The surface this binder covers belongs to a winged helix-turn-helix transcriptional regulator from Pseudoclavibacter. It is mostly helical, with an alanine-rich stretch leading into a short loop, and neighbouring helices that carry both hydrophobic and charged side chains. The binder is a minibinder of 73 residues. All the structures and effects on binding described here come from computer prediction, and none from an experiment.

Target sequence: MTQQSEDSQGPLPRITDAGFRLHYATSLFDRLIDDYLRAEWQLPATQFYALMALAAAGKEKLSVREIAEQLGISRAAAATRTRTLVEVGFASLYQDPNDRRTQRVALTERGARRLTEAWQGLDTFENALLTGIDERSLLQRINVLIDNARDVAAARQAREAR

Starting binder: SDSEFYWNLLIDVNFKKILGDLTPEQAKRLKKIVDKLKTMSEEEQKAYLEELAKDGDKKIAEFAKKMLKVRFG

The predicted pose of the binder on its target:
Amino acid sequence: MTQQSEDSQGPLPRITDAGFRLHYATSLFDRLIDDYLRAEWQLPATQFYALMALAAAGKEKLSVREIAEQLGISRAAAATRTRTLVEVGFASLYQDPNDRRTQRVALTERGARRLTEAWQGLDTFENALLTGIDERSLLQRINVLIDNARDVAAARQAREAR
Amino acid sequence: SDSEFYWNLLIDVNFKKILGDLTPEQAKRLKKIVDKLKTMSEEEQKAYLEELAKDGDKKIAEFAKKMLKVRFG
Repeated sequence: MTQQSEDSQGPLPRITDAGFRLHYATSLFDRLIDDYLRAEWQLPATQFYALMALAAAGKEKLSVREIAEQLGISRAAAATRTRTLVEVGFASLYQDPNDRRTQRVALTERGARRLTEAWQGLDTFENALLTGIDERSLLQRINVLIDNARDVAAARQAREAR
Repeated sequence: SDSEFYWNLLIDVNFKKILGDLTPEQAKRLKKIVDKLKTMSEEEQKAYLEELAKDGDKKIAEFAKKMLKVRFG
């Protein structure tokens, strides 16, 4: 006699449910935020998030590696975004006092002003997106997911290094 | 002024970054602290943050230490 009661969600991979929905939701969110920022502030979302990381650092200058870590992107992508911010005058480059080959990045006053203008209009937009959602609970779940992703990546790297 | 404008941005960005790690009670308390900071002079802000850095609530103290570092450090 067949004991297929292990069909407790086993036939369908979890990625088709949770992972697809997460990817789709973040894609929609990113597009809506990017459309808003470009339309109202001529500010691509990629620049906005990089400006946020720099603003959070205040007087502390960030390396490209630190920017990549804060944004969850590759070092190559962080370098490209940094170059763009410098070109448009929203960030400045500084030489690391302890390593002449390392460049550090800080927000300019012009960049801070642009971020502040965009920031002031964003709450109303985000409130609409979060209708019916407890933001704190959502943030807590997202943080758990980030931690799990980091753990999986570390475990894979340890196996590969053997 | 540009300085005051930038300081309020620093406060808001750093508050938003920690928000997801706070209990509801911590979030309510930190929101009040943030609103108060925005009404203070620079000297008052530094003194208030130095006091908050000694706060018994670990998250409040961490926020205060971060703000001291990014503004005055």

Each round alters the parent sequence, meaning the best design so far, and is ranked against it.

Q: Round 1 makes Val13Ile/Lys17Arg in the binder's first helix. Val13 rests against target Met52, Ala56 and Trp119, while Lys17 touches target Ala56 and hydrogen-bonds to target Gln70. How does the pair fare?

A: It ranks higher and becomes the parent sequence. Ile13 keeps target Met52 and Ala56 but leaves Trp119, and Arg17 has the same partners as the lysine. Elsewhere, binder Leu10 reaches target Ala55, binder Lys66 forms a salt bridge with target Glu60, and binder Lys16 leaves target Trp119. The slightly larger side chains may seat the helix better, but this round cannot divide the credit.

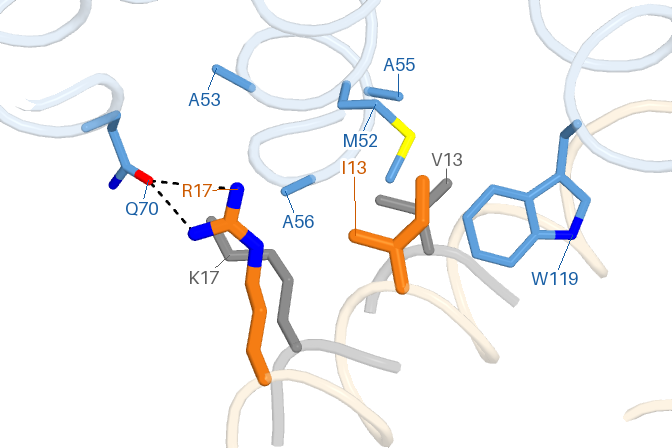
Val13Ile/Lys17Arg, with old side chains in gray, new ones in orange, and target Met52, Ala53, Ala55, Ala56, Gln70 and Trp119 in blue. Throughout, dashed lines are the polar contacts of just the one model drawn; the text follows the consensus of the predictions, so the two can differ.

Q: Round 2 tries Pro24Ile/Lys69His. Pro24, in the binder's second helix, lies against target Arg136, and Lys69, in the fourth, leans on target Glu60 and forms a salt bridge with it. What happens?

A: The variant ranks lower. Ile24 still meets Arg136, but His69 offers Glu60 only a hydrogen bond, and binder Lys66 loses its salt bridge too. Histidine is mostly uncharged at neutral pH, so weaker charge pairing is a plausible cause, though removing the proline may also matter.

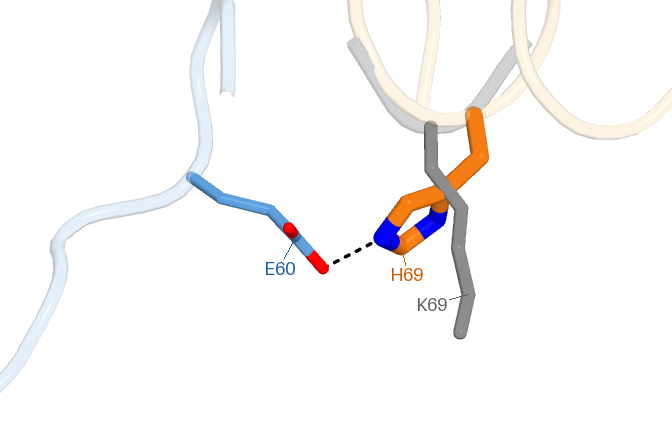
Lys69His beside target Glu60.

Q: In round 3 the change is Leu9Pro. In the parent sequence, this first-helix leucine nestles among target Leu115, Thr116 and Trp119. Where does the variant rank?

A: Far lower, and the prediction finds no reliable placement for the binder. Proline lacks both leucine's reach and the backbone NH that a mid-helix residue uses for hydrogen bonding, so it probably harms the contact and the helix together.

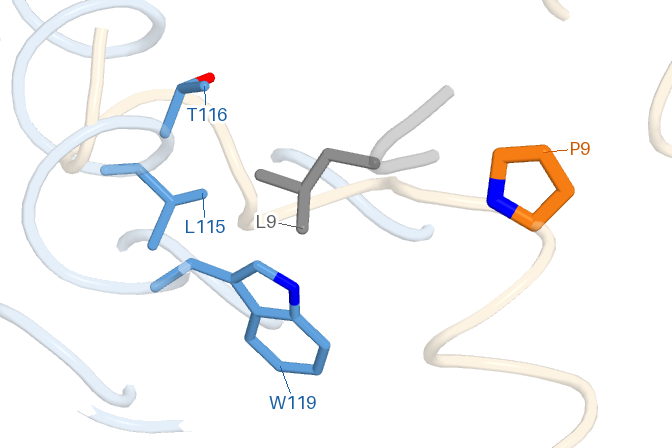
Leu9Pro laid onto the earlier design's pose, with target Leu115, Thr116 and Trp119.

Q: Round 4 brings Ile13Phe/Arg17Asn. Binder Ile13 touches target Met52 and Ala56, and Arg17 runs past Ala56 to hydrogen-bond with target Gln70. What is the result?

A: The design ranks lower, with a pose too uncertain for contacts to be read. A phenyl ring may be too bulky here, and asparagine may be too short to reach Gln70. Either or both could be responsible.

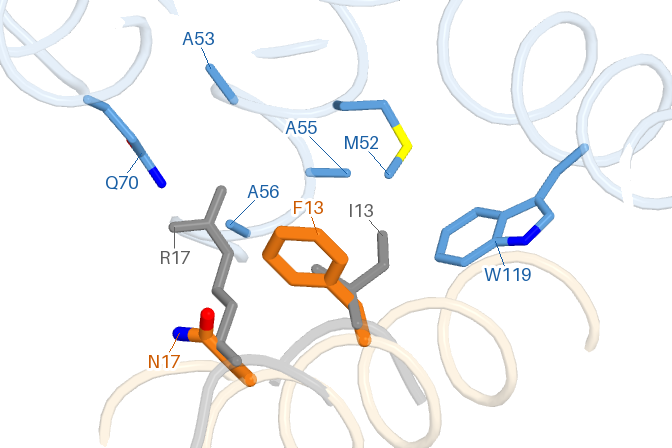
Ile13Phe/Arg17Asn with target Met52, Ala53, Ala55, Ala56, Gln70 and Trp119.

Q: Round 5 tests Asp2Tyr. Binder Asp2 pairs with target Arg113 in the starting design but has no steady partner in the parent sequence. Does the ranking move?

A: It stays about level, and the change is not kept. Tyr2 touches target Ala112, but a contact so near the end of the binder chain seems to add little.

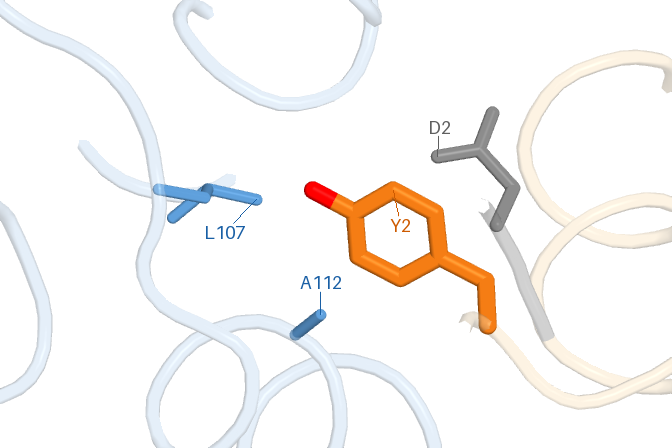
Asp2Tyr with target Leu107 and Ala112, the old binder laid onto the new pose.

Q: Round 6 makes Ser1Gln at the binder's first residue, which has no lasting contact with the target. How does it compare?

A: The two rank about the same, so serine stays. Glutamine finds no steady partner either, as might be expected at a loose chain end.

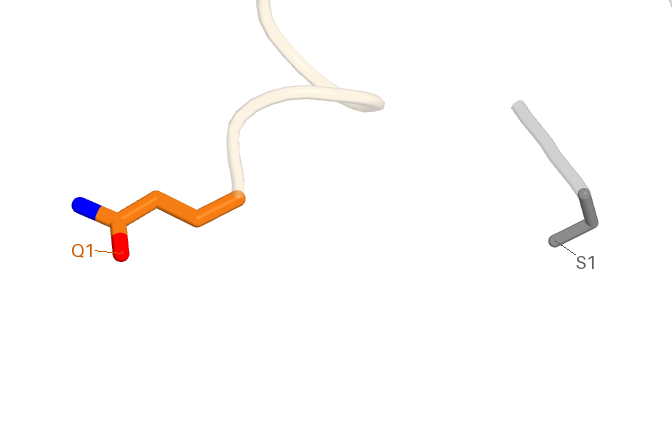
Ser1Gln, the old binder laid onto the new pose, with no target residue near enough to draw.

Q: Round 7 combines Arg17Lys/Arg71Trp. Binder Arg17 contacts target Ala56 and Gln70, whereas Arg71, in the fourth helix, only grazes target Lys59. What follows?

A: This variant ranks far lower and has no dependable pose. Lysine may serve less well than arginine near Gln70, and a large aromatic group may suit the edge of the target's loop poorly, but the effects cannot be separated here.

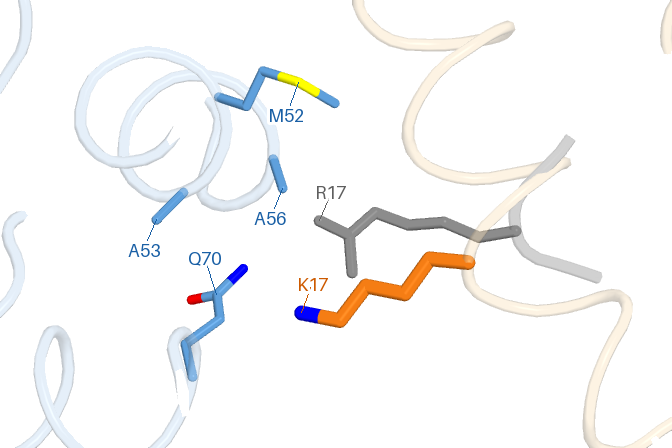
Arg17Lys with target Met52, Ala53, Ala56 and Gln70.

Q: Round 8 tries Leu9Tyr, at the binder leucine that sits against target Leu115, Thr116 and Trp119. How does tyrosine do?

A: It ranks far lower, and the binder cannot be placed with confidence. Tyrosine is compatible with a helix, so the likelier trouble is a rigid, polar-tipped ring in a space that fits leucine.

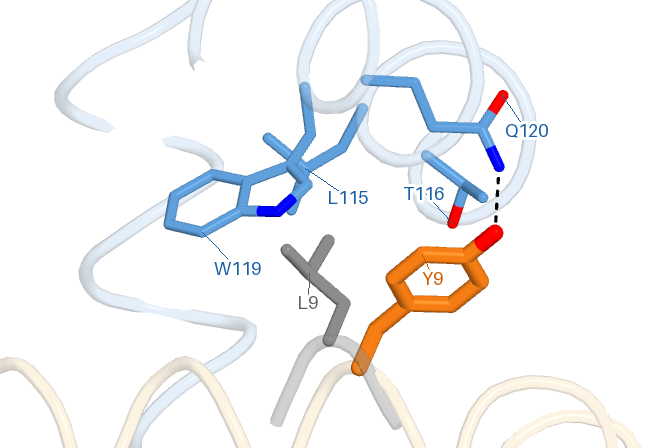
Leu9Tyr with target Leu115, Thr116, Trp119 and Gln120.

Q: Round 9 makes Val70Ala in the binder's fourth helix. The valine side chain touches target Ala57, and its backbone hydrogen-bonds to the backbone of target Lys59. What is the effect?

A: The rank is essentially unchanged, and valine remains. Ala70 gives up Ala57 but preserves the backbone bond, and binder Arg71 adds its own backbone bond to Lys59. The hold on this loop may depend more on the main chain than on valine's bulk.

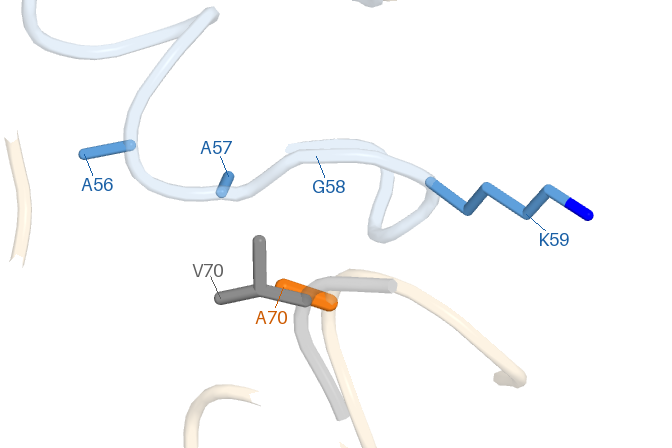
Val70Ala with target Ala56, Ala57, Gly58 and Lys59.

Q: Round 10 tests Leu22Ser, in the loop after the binder's first helix. Leu22 hydrogen-bonds through its backbone to target Arg136. Higher, lower or level?

A: Lower. Ser22 keeps that bond and adds a backbone bond to target Gln140, while binder Leu10 gains target Gly58, so the contacts do not explain the result. Leucine may help support the binder's own fold.

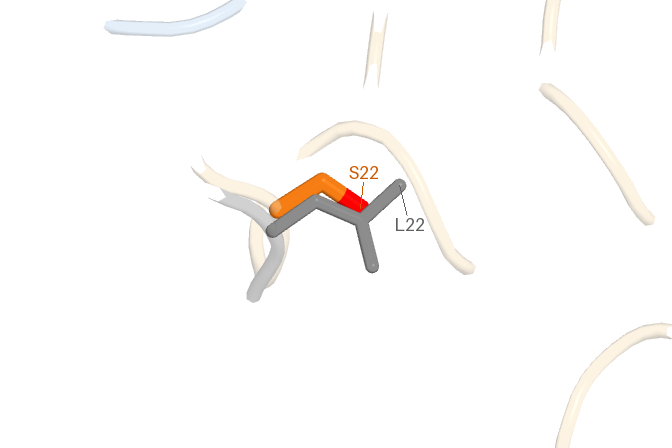
Leu22Ser, with no target residue close enough to be drawn.

Q: Round 11 introduces Pro24Asp, where the binder's proline lies against target Arg136. How does the design respond?

A: It ranks far lower, with no trustworthy pose. Although aspartate could in principle pair with arginine, proline may provide something it cannot: a rigid start to the second helix and a nonpolar ring for Arg136 to lie on.

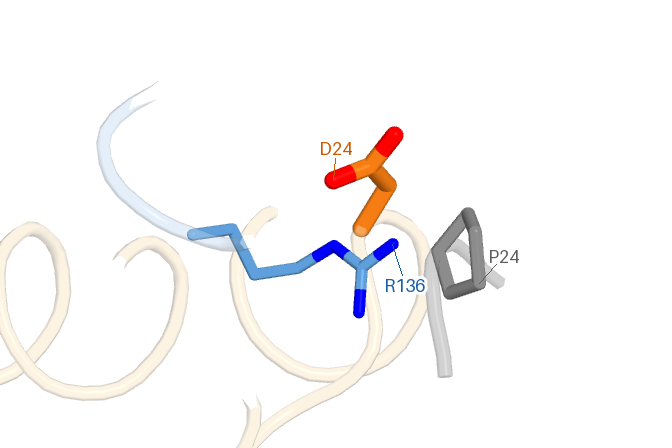
Pro24Asp laid onto the earlier design's pose, with target Arg136.

Q: Round 12 makes Lys69Arg. The binder's lysine lies along target Glu60 and forms a salt bridge with it. What does the exchange do?

A: The variant ranks higher and takes over as the parent sequence. Arg69 makes the same kinds of contact with Glu60, so no new partner accounts for the gain. Its flat guanidinium group may engage the carboxylate with better geometry.

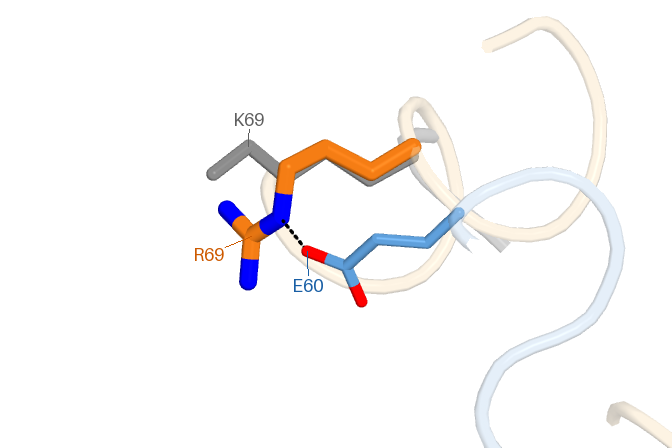
Lys69Arg beside target Glu60.

Q: Round 13 tries Arg17Lys alone. Binder Arg17 rests on target Ala56 and hydrogen-bonds to target Gln70. Where does lysine place?

A: It ranks lower. Lys17 retains the bond to Gln70 but loses Ala56, and the salt bridge from binder Lys66 to target Glu60 disappears. Arginine may be better at covering the alanine while reaching the glutamine. This suggests that Arg17 contributes in round 1, although the surrounding sequence differs.

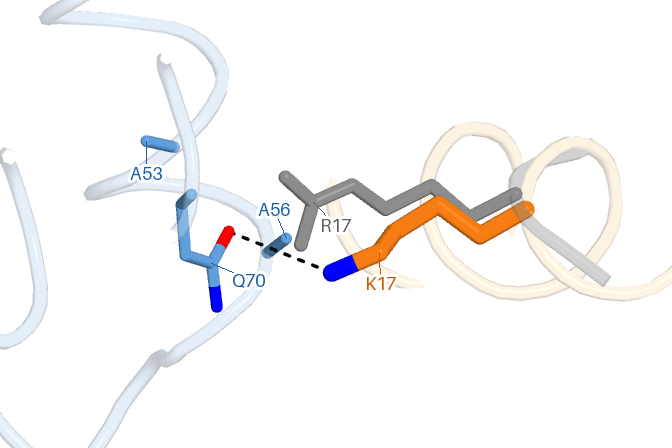
Arg17Lys with target Ala53, Ala56 and Gln70.

Q: Round 14 brings Phe5Lys, early in the binder's first helix, where the ring leans on target Thr116. How does it turn out?

A: The design ranks higher, and Lys5 is carried forward. The lysine only brushes Thr116, but farther away binder Leu19 meets target Glu135 and the backbone of binder Arg71 bonds to target Lys59. Trading the ring for a flexible, water-friendly side chain may let the whole binder settle differently. The local contact alone offers no explanation.

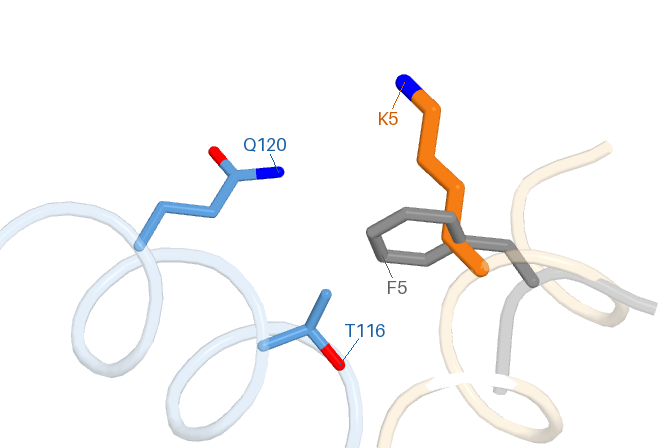
Phe5Lys with target Thr116 and Gln120.

Q: Round 15 tests Ile13Met, at the binder isoleucine that meets target Met52 and Ala56. What comes of it?

A: Methionine ranks lower. It keeps both partners and extends to target Ala55 and Trp119, yet binder Asn14 loses its contact and hydrogen bond with target Ala56, and binder Lys66 trades its salt bridge with target Glu60 for a bond to the Ala56 backbone. The longer side chain seems to gain its contacts at its neighbours' expense.

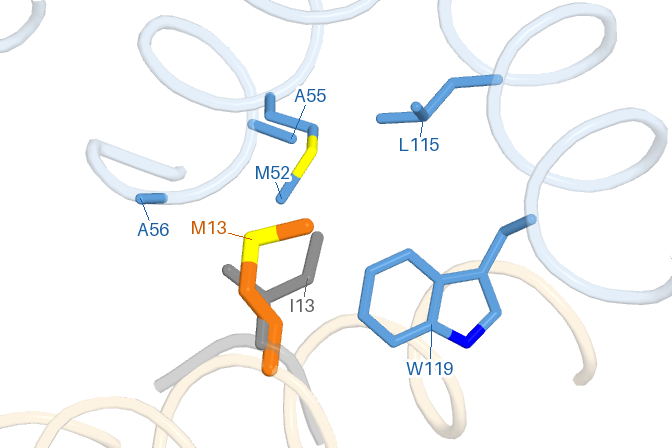
Ile13Met with target Met52, Ala55, Ala56, Leu115 and Trp119.

Q: Round 16 pairs Ile13Ala/Pro24Ser. Binder Ile13 sits on target Met52 and Ala56, and binder Pro24 on target Arg136. How does this combination rank?

A: It falls far below the parent sequence. Ala13 reaches only Ala56, and Ser24 scarcely meets Arg136. Binder Leu9 also loses target Thr116, and binder Arg71 its bond to target Lys59. Thinner nonpolar contact at both sites is a likely cause, with each change's share unknown.

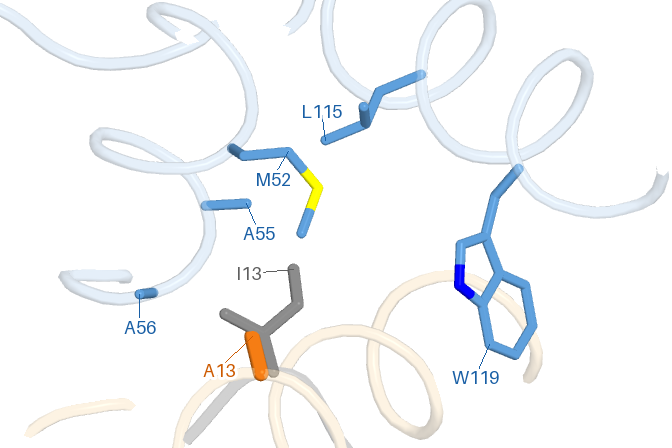
Ile13Ala with target Met52, Ala55, Ala56, Leu115 and Trp119.

Q: Round 17 makes Leu10Val in the binder's first helix, where leucine touches target Ala55. What is the outcome?

A: Valine ranks higher and joins the parent sequence. It holds on to Ala55, which binder Tyr6 now touches as well. An alanine surface leaves little depth to fill, so a shorter side chain may let the helix lie more snugly.

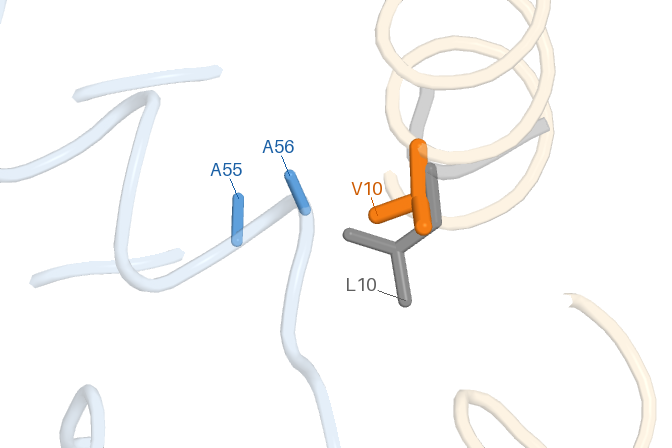
Leu10Val with target Ala55 and Ala56.

Q: Round 18 tries Val70Glu. Binder Val70 contacts target Ala57 and shares a backbone hydrogen bond with target Lys59. How does glutamate compare?

A: It ranks far lower. Glu70 keeps those contacts and also touches target Gly58, bonding to its backbone, but it brings a negative charge close to target Glu60. Binder Lys66 loses its salt bridge there, and binder Val10 and Asn14 no longer rest on target Ala55 and Ala56. Since alanine is tolerated at this position, charge repulsion is the likely reason.

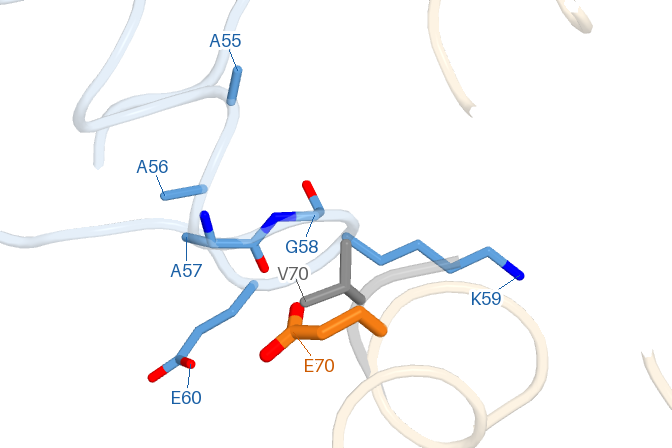
Val70Glu with target Ala55, Ala56, Ala57, Gly58, Lys59 and Glu60.

Q: Round 19 tests Asp21Gly at the end of the binder's first helix, where aspartate hydrogen-bonds to target Asn143. What happens to the rank?

A: It holds about steady, and the change is not adopted. Gly21 hardly touches Asn143, which suggests that the lost bond is worth little, perhaps because water can replace it.

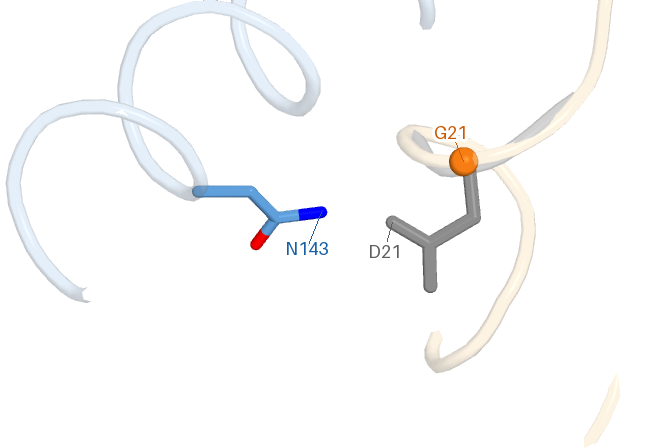
Asp21Gly beside target Asn143.

The best design overall is the one from round 17. It carries Phe5Lys/Leu10Val/Val13Ile/Lys17Arg/Lys69Arg, ranks far higher than the start, and has a confidently predicted interface.

Final binder: SDSEKYWNLVIDINFKRILGDLTPEQAKRLKKIVDKLKTMSEEEQKAYLEELAKDGDKKIAEFAKKMLRVRFG

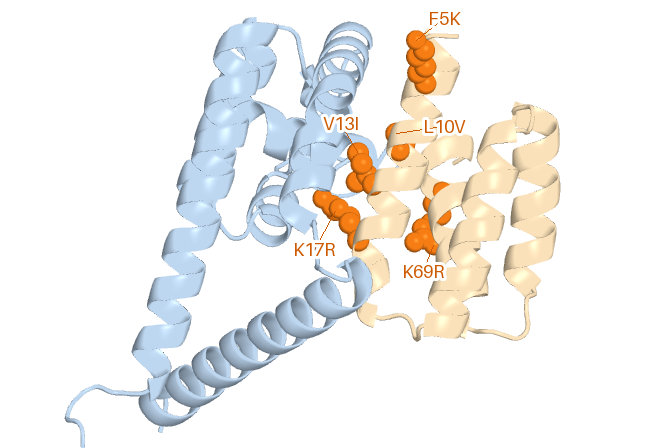
The whole final complex, with the target in pale blue, the binder in pale orange, and side chains that differ from the start as orange spheres.

Against this target, the predictions favor a first helix with closely sized aliphatic side chains: Leu9 against target Leu115 and Trp119, Val10 on target Ala55, and Ile13 on target Met52 and Ala56. Proline and tyrosine are strongly disfavored at binder position 9. At position 13, methionine ranks lower, as do phenylalanine and alanine, though those two appear only alongside other changes. Along the same helix, Asn14 bonds to the backbone of target Ala56, and arginine is preferred over lysine at position 17 for spanning target Ala56 and Gln70. Binder position 5 does better with lysine than with phenylalanine.

At the target's loop, the predictions favor positive charge around Glu60, supplied by binder Lys66 and Arg69. Binder position 70 suits a small, uncharged residue whose backbone pairs with target Lys59, and glutamate should be avoided there. Near target Arg136, they favor keeping binder Leu22 and Pro24, while binder positions 1, 2 and 21 are indifferent to the changes tried. Added contacts alone do not ensure better predicted binding, especially when they bring like charges together or displace a neighbour's interactions.